Scientist: The target is 50S ribosomal protein L17 from unclassified Candidatus Omnitrophota: MRHQKIKGKLGCATAQRKALIRSLVRGLIINRKVKLTLARAKQTKRVIDKLIDLAQNDEVKAQRLAFRLLQDRKIVYTLFREIAPKKIHSRLTHLPPRRGDGAKMAVLEL

The starting binder is a nanobody, numbered sequentially along its chain: QVQLQESGGGLVQPGGSLRLSCAASGTNAVLLNMGWYRQAPGKERELVASISSYDRTKYAESVEGRFTISRDNVKNTLYLQMNSLKPEDTAMYYCRDEVGESWGQGTQVTVSS

Computed backbone of the complex, before any changes:
Amino acid sequence: MRHQKIKGKLGCATAQRKALIRSLVRGLIINRKVKLTLARAKQTKRVIDKLIDLAQNDEVKAQRLAFRLLQDRKIVYTLFREIAPKKIHSRLTHLPPRRGDGAKMAVLEL
Amino acid sequence: QVQLQESGGGLVQPGGSLRLSCAASGTNAVLLNMGWYRQAPGKERELVASISSYDRTKYAESVEGRFTISRDNVKNTLYLQMNSLKPEDTAMYYCRDEVGESWGQGTQVTVSS
């Protein structure tokens, strides 16, 4: 399947992708580890690492931005109080292809 | 969806002390960045003290040295210890969740001889 480039497009597919990434980032924060396709791991890594950088700032604006993305107070609390103080970005590790469809897989860890 | 309930207000003489509490409840009622505000009759609501999720505090100049903001993350309760109270401190005091931008109902503090 070819990637489709649509400049400026906003729609249901974009909203569904944002919700999926939010769910993956939430799961990573809760469980500190998530196994997923390599493509999703790269997307999730960009978001969590940006959130870790954002959470170095204890101002209200930083917490509001994190809450807007994560939409969960407990997960924002965990990000700011437990994850961000370590000052370490997420680690992405490649895995063997998934059985069945051969999808490229990875583990993303905090 | 955090709900905030203030308590501990009342009538006190100048020089007295009060401790205000703000209990957070509801789904995921953990405390993030929080603040105490006050509003005297005919005046705008003003910030009195704030506390970050890293427990860094800030105070209005008019209350610094007399008031202390603190929190209990187990009970999800915010506190304001008010010492050396003055008539100018008379106001309705409000707890605010700065992240969700929600307010409590307020508790009245009256400092009068």

Colleague: All the structures and binding effects we discuss are computed, not measured.

Scientist: Does E98T/E101R disrupt the binder's association with the target?

Colleague: Yes, association is predicted to be disrupted, so the starting design remains the baseline. The binder's Glu98 and Glu101, in CDR3, both form salt bridges with target Arg64. Thr98 keeps a backbone hydrogen bond to it but has no charge, while Arg101 puts a positive charge beside it. Trading attraction for repulsion probably explains the loss.

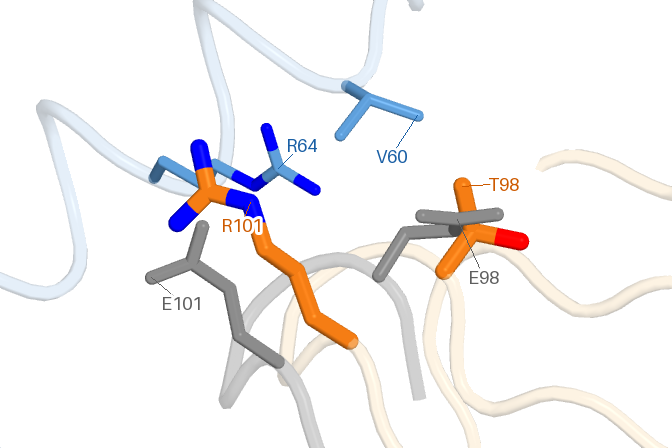
E98T/E101R beside target Val60 and Arg64, with old side chains gray, new ones orange and target residues blue. Only one of the repeated predictions is pictured each time, with dashes for its possible hydrogen bonds; the discussion ignores those that don't recur across predictions.

Scientist: Is Y54W deleterious to binding?

Colleague: No; it is predicted to be advantageous and joins the baseline. In CDR2, Tyr54 lies against target Asp58 and Phe80 and hydrogen-bonds to the backbones of Ala55 and Phe80. Tryptophan keeps the Phe80 bond, adds one from its own backbone to Asp58, and spreads across the target's Gln56–Asp58 loop. Its broader ring seems to cover that loop better.

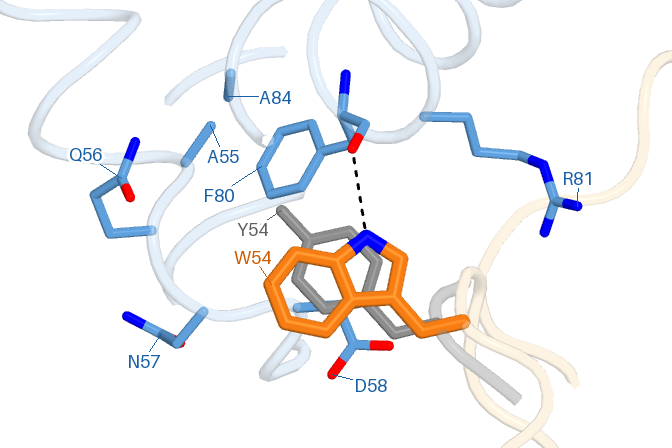
Y54W with target Ala55, Gln56, Asn57, Asp58 and Phe80.

Scientist: Might D97Y/V99Q make this a weaker binder?

Colleague: Yes, far weaker by prediction, so the baseline stands. The binder's Asp97 forms a salt bridge with target Arg73, and its Val99 sits against target Gln63, Arg64 and Phe67. The variant cannot be placed reliably, so its contacts are unknown. Losing both an acid and a compact hydrophobic group is a plausible cause.

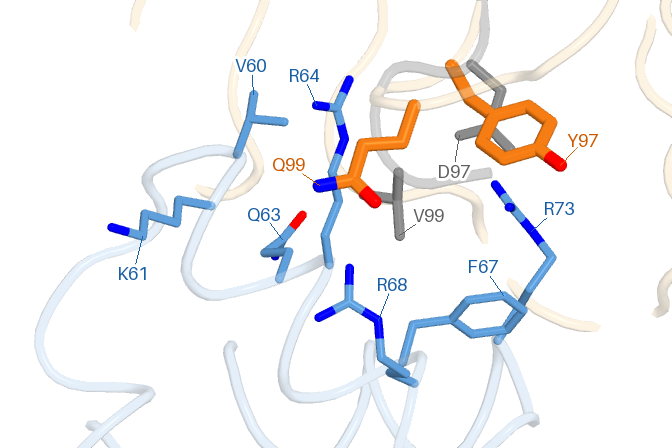
D97Y/V99Q laid onto the earlier design's pose, near target Gln63, Arg64, Phe67 and Arg73.

Scientist: Does L32F/E101D impair binding?

Colleague: Yes, predicted binding is impaired, and neither mutation is kept. In CDR1, Phe32 touches the same target residues as leucine: Arg73, Val76 and Tyr77. The binder's Asp101, however, hardly reaches target Arg64, and both it and Glu98 lack the earlier salt bridges. The shorter acid is the likelier culprit, though this step doesn't separate the two.

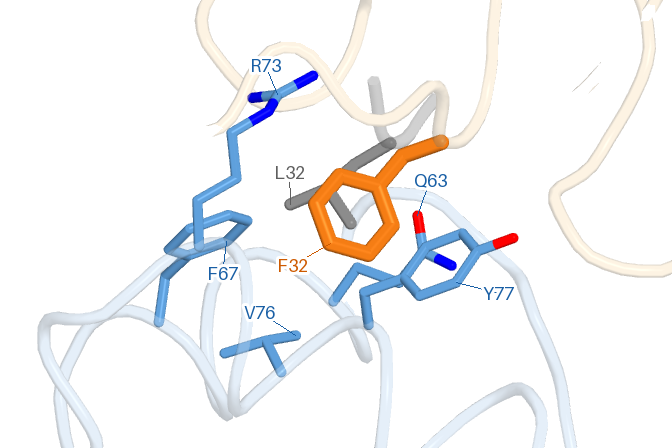
L32F with target Arg73, Val76 and Tyr77.

Scientist: Does V30F/S53I disrupt association with the target?

Colleague: No, association is predicted to be promoted, and both mutations enter the baseline. The binder's Ile53 gives up serine's hydrogen bond to target Gln63 and nestles against Gln63, Tyr77 and Phe80. Its Phe30 keeps valine's contacts with target Arg73, Lys74 and Tyr77, minus a backbone hydrogen bond. Burying more nonpolar surface may outweigh the lost bonds, but the credit belongs to the pair.

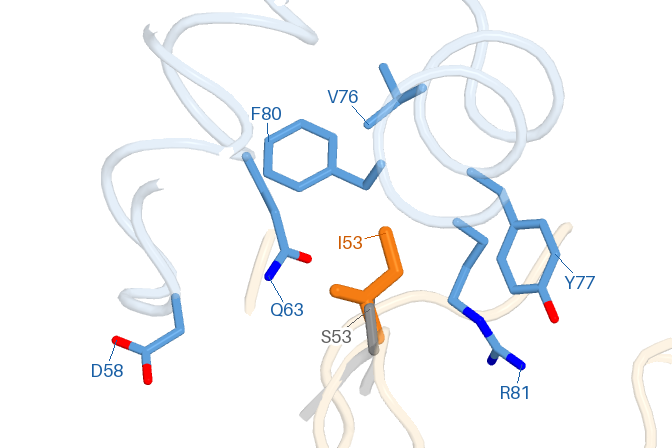
S53I with target Gln63, Tyr77, Phe80 and Arg81.

Scientist: Is N28G deleterious to binding?

Colleague: No, it is predicted to be neutral, and the baseline keeps Asn28. That CDR1 residue hydrogen-bonds to target Asp72 and the backbone of Arg73, whereas glycine only grazes Arg73. Those bonds apparently add little, perhaps because water satisfies the same groups about as well.

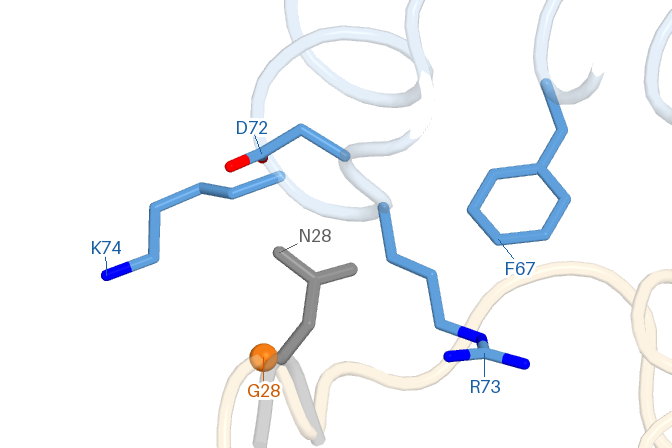
N28G with target Asp72, Arg73 and Lys74.

Scientist: Can you tell me whether N28Q/L31G makes a weaker binder?

Colleague: Yes, a weaker one in the predictions, so it is set aside. The binder's Gln28 still hydrogen-bonds to target Asp72, though not to the Arg73 backbone. Its residue 31 only brushes target Tyr77, whether leucine or glycine. The contacts explain little here; glycine might make CDR1 too flexible.

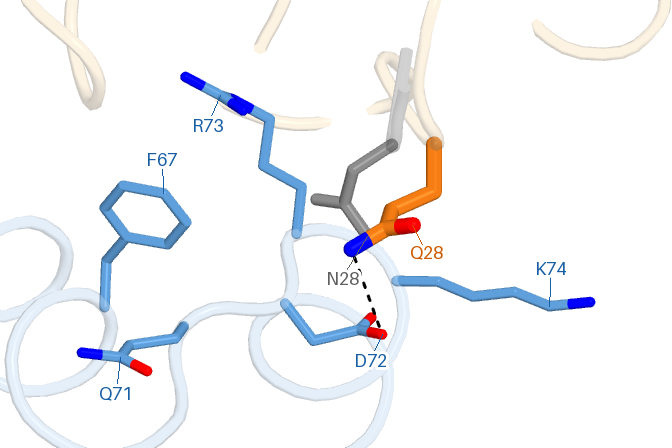
N28Q with target Gln71, Asp72 and Arg73.

Scientist: Does I53E impair binding to the target?

Colleague: Yes, predicted binding is severely impaired, and Ile53 stays. Glutamate hydrogen-bonds to target Gln63 and touches Arg81, but loses isoleucine's packing against Tyr77 and Phe80. The binder's Asp55 also loses its salt bridge to that arginine. A charge is probably costly to bury beside these aromatic rings, even with a positive residue nearby.

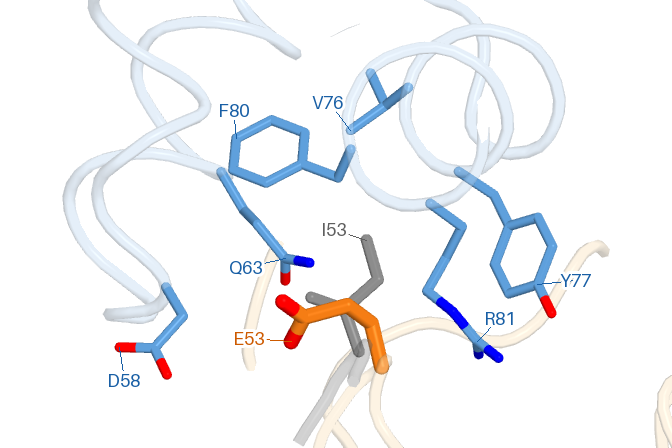
I53E with target Gln63, Tyr77, Phe80 and Arg81.

Scientist: Does I53S/W54R disrupt association?

Colleague: Yes, modelled association is disrupted, and the baseline holds. The binder's Ser53 regains its hydrogen bond to target Gln63 but loses Phe80. Its Arg54 bonds to the backbones of target Ala55 and Phe80, without tryptophan's packing against Phe80 and Arg81. Together, the added hydrogen bonds seem a poor substitute for nonpolar contact.

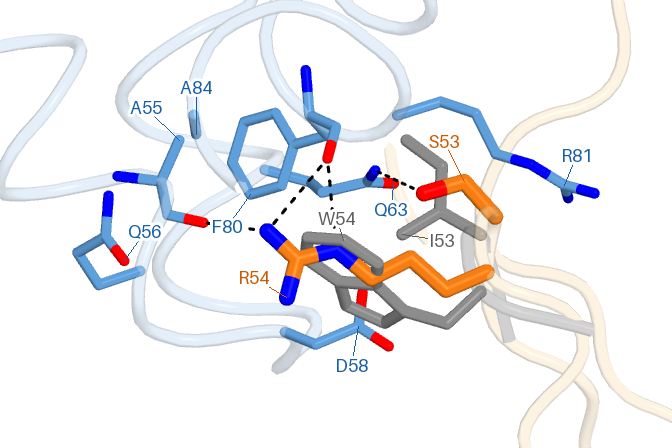
I53S/W54R with target Ala55, Asp58, Gln63, Phe80 and Arg81.

Scientist: Is N28Q deleterious on its own?

Colleague: No, its computed effect is neutral, and it isn't carried forward. Like asparagine, glutamine lies against target Asp72 and Arg73, although here it hydrogen-bonds only to Arg73. This points to L31G as the trouble in the earlier N28Q/L31G step, either alone or through the combination.

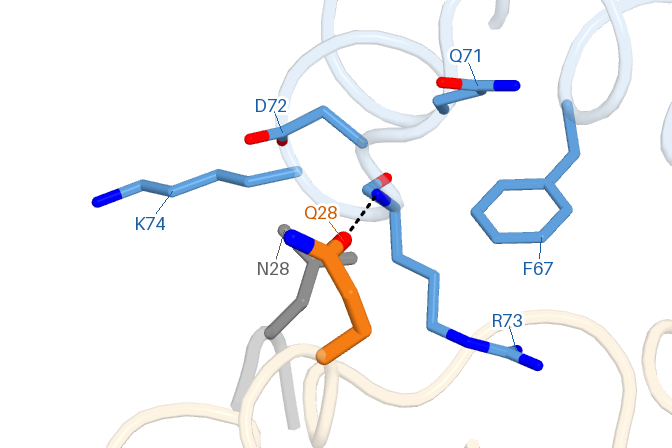
N28Q with target Asp72, Arg73 and Lys74.

Scientist: I wonder whether N28Y/F30R makes this a weaker binder.

Colleague: Yes, it is expected to be much weaker, so both are dropped. The binder's Tyr28 touches target Asp72 without asparagine's hydrogen bonds. Its Arg30 still meets target Arg73 and Tyr77 but loses Lys74, and its Trp54 slips off target Phe80 and Arg81. A positive charge probably suits the Arg73–Lys74 patch poorly, though the bulky tyrosine may contribute.

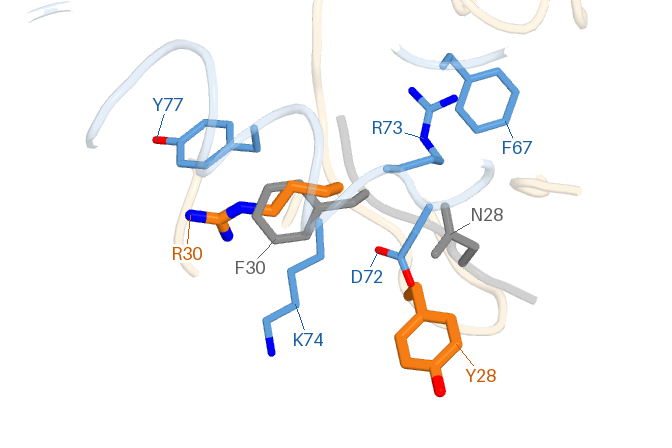
N28Y/F30R with target Asp72, Arg73, Lys74 and Tyr77.

Scientist: Does L32T/D55K impair binding?

Colleague: Yes, binding is predicted to suffer, leaving the baseline unchanged. The binder's smaller Thr32 keeps target Arg73 but no longer reaches Val76 or Tyr77. In CDR2, Lys55 forfeits aspartate's salt bridge with target Arg81 and finds no lasting partner. Either the lost packing or the reversed charge could be responsible.

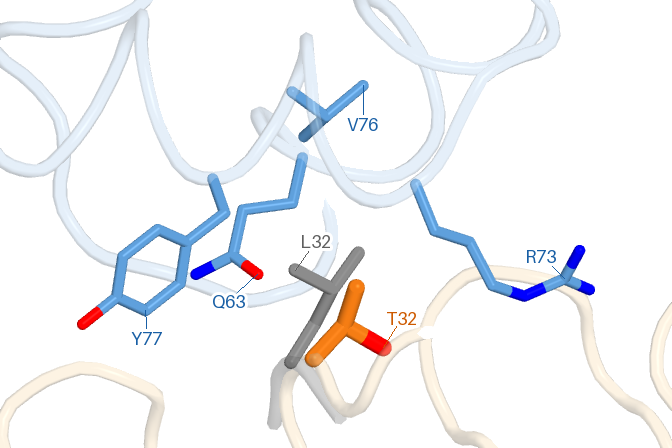
L32T with target Arg73, Val76 and Tyr77.

Scientist: Does I53P disrupt the binder's association?

Colleague: No, predicted association is essentially unaffected, and the baseline retains Ile53. Proline loses target Phe80 but still rests against Gln63 and Tyr77 and keeps the backbone hydrogen bond to Arg81. Set beside the glutamate result, this suggests that nonpolar character matters more here than exact shape.

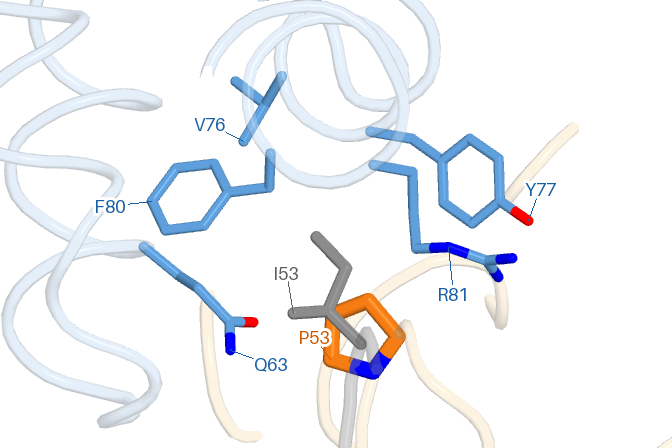
I53P with target Gln63, Tyr77, Phe80 and Arg81.

Scientist: Is L31M deleterious to binding?

Colleague: No, it comes out neutral in the predictions, so Leu31 stays. Both side chains merely skim target Tyr77, and the binder's Asn28 loses its hydrogen bond to target Asp72 at no evident cost. Methionine may support the loop's shape as leucine does, in a way glycine cannot.

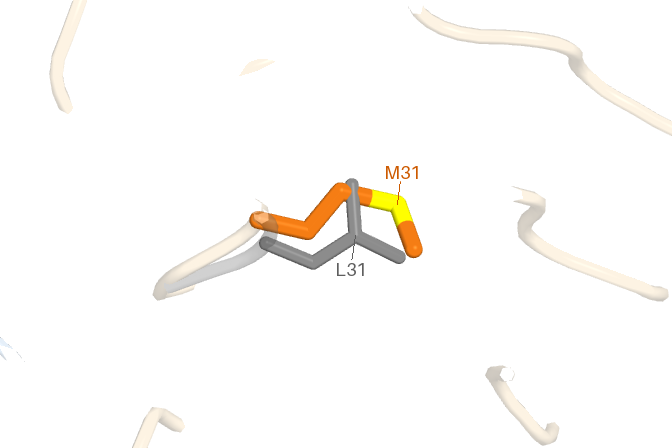
L31M, with no target residue close enough to be drawn.

Scientist: Would F30G/W54R make this a weaker binder?

Colleague: Yes, a weaker binder is predicted, and the pair is discarded. The binder's Gly30 loses nearly all of phenylalanine's contact with target Arg73, Lys74 and Tyr77. Its Arg54 hydrogen-bonds to the target backbone at Ala55, Gln56 and Phe80, but gives up packing against Phe80 and Arg81. Extra polar bonds apparently fail to make up for the missing rings.

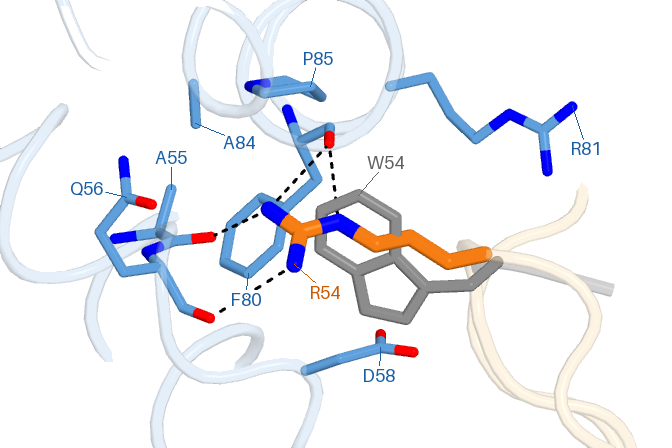
W54R with target Ala55, Gln56, Asp58, Phe80 and Arg81.

Scientist: Does L32Y/G100F impair binding?

Colleague: No, it improves predicted binding and becomes the baseline. In CDR3, Gly100 scarcely meets target Arg73, whereas Phe100 lies against both Phe67 and Arg73. The binder's Tyr32 keeps target Arg73 and Val76, loses Tyr77, and adds a hydrogen bond to the Arg73 backbone. Aromatic rings pair well with arginine and with other rings, which may explain the gain, though neither mutation is tested alone.

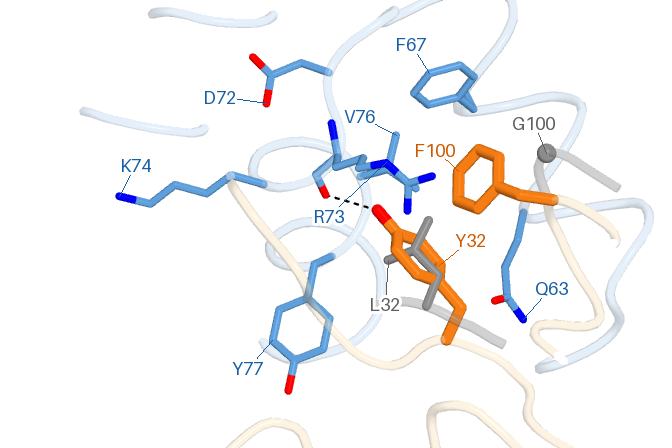
L32Y/G100F with target Phe67, Arg73, Val76 and Tyr77.

Scientist: Does L31Y/R56Y disrupt association with the target?

Colleague: Yes, computed association is disrupted, so neither is adopted. The binder's Tyr31, like leucine, makes only glancing contact with target Tyr77. In CDR2, Arg56 forms a salt bridge with target Asp58, which Tyr56 hardly reaches. Losing that charge pair probably outweighs the contacts other binder residues gain with target Tyr77.

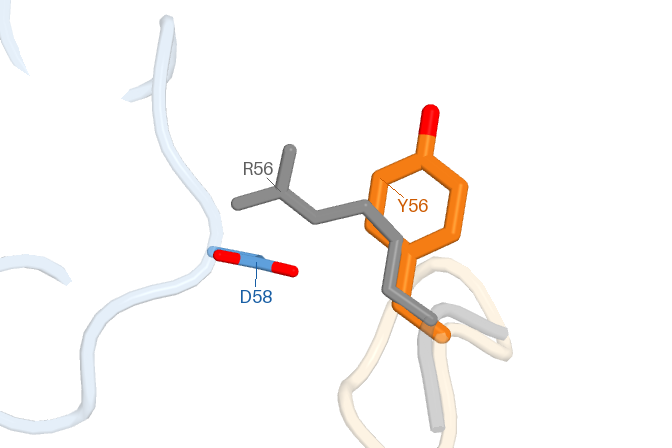
R56Y with target Asp58.

Scientist: Which design is best overall?

Colleague: The one carrying V30F/L32Y/S53I/Y54W/G100F. It is predicted to bind far better than the starting design, and its interface is modelled with confidence. Its sequence is: QVQLQESGGGLVQPGGSLRLSCAASGTNAFLYNMGWYRQAPGKERELVASISIWDRTKYAESVEGRFTISRDNVKNTLYLQMNSLKPEDTAMYYCRDEVFESWGQGTQVTVSS

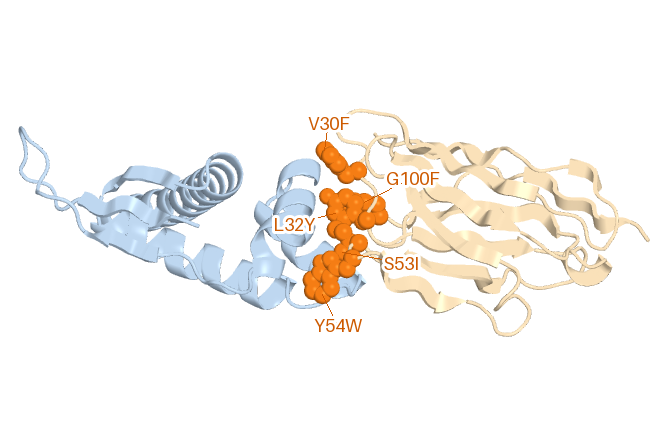
The whole final complex, with the target pale blue, the binder pale orange and side chains that differ from the start as orange spheres.

Scientist: What does this target want from a binder?

Colleague: The predictions favor aromatic and nonpolar packing, flanked by matched charges. The clearest single gain is binder Trp54, lying across the target's Gln56–Asp58 loop. Binder position 53 favors a nonpolar residue, isoleucine or proline, near target Gln63. Binder Phe30 covers target Lys74 and Tyr77, while binder Tyr32 and Phe100 meet target Arg73 and reach Val76 and Phe67 respectively, although the support for these rings comes from paired mutations.

They also favor keeping the salt bridges from binder Asp55, Arg56 and Glu101 to target Arg81, Asp58 and Arg64 respectively, and leaving the binder's Asp97, Glu98 and Val99 in place. At the binder's edge there is more freedom: position 28 accepts glycine or glutamine, and 31 accepts methionine, though probably not glycine.

They disfavor an acid at binder position 53, a shorter acid at 101, and new positive charges facing target Arg64, Arg73 or Arg81. They also disfavor giving up well-packed nonpolar side chains at binder positions 30, 53 and 54, even when the replacements add hydrogen bonds.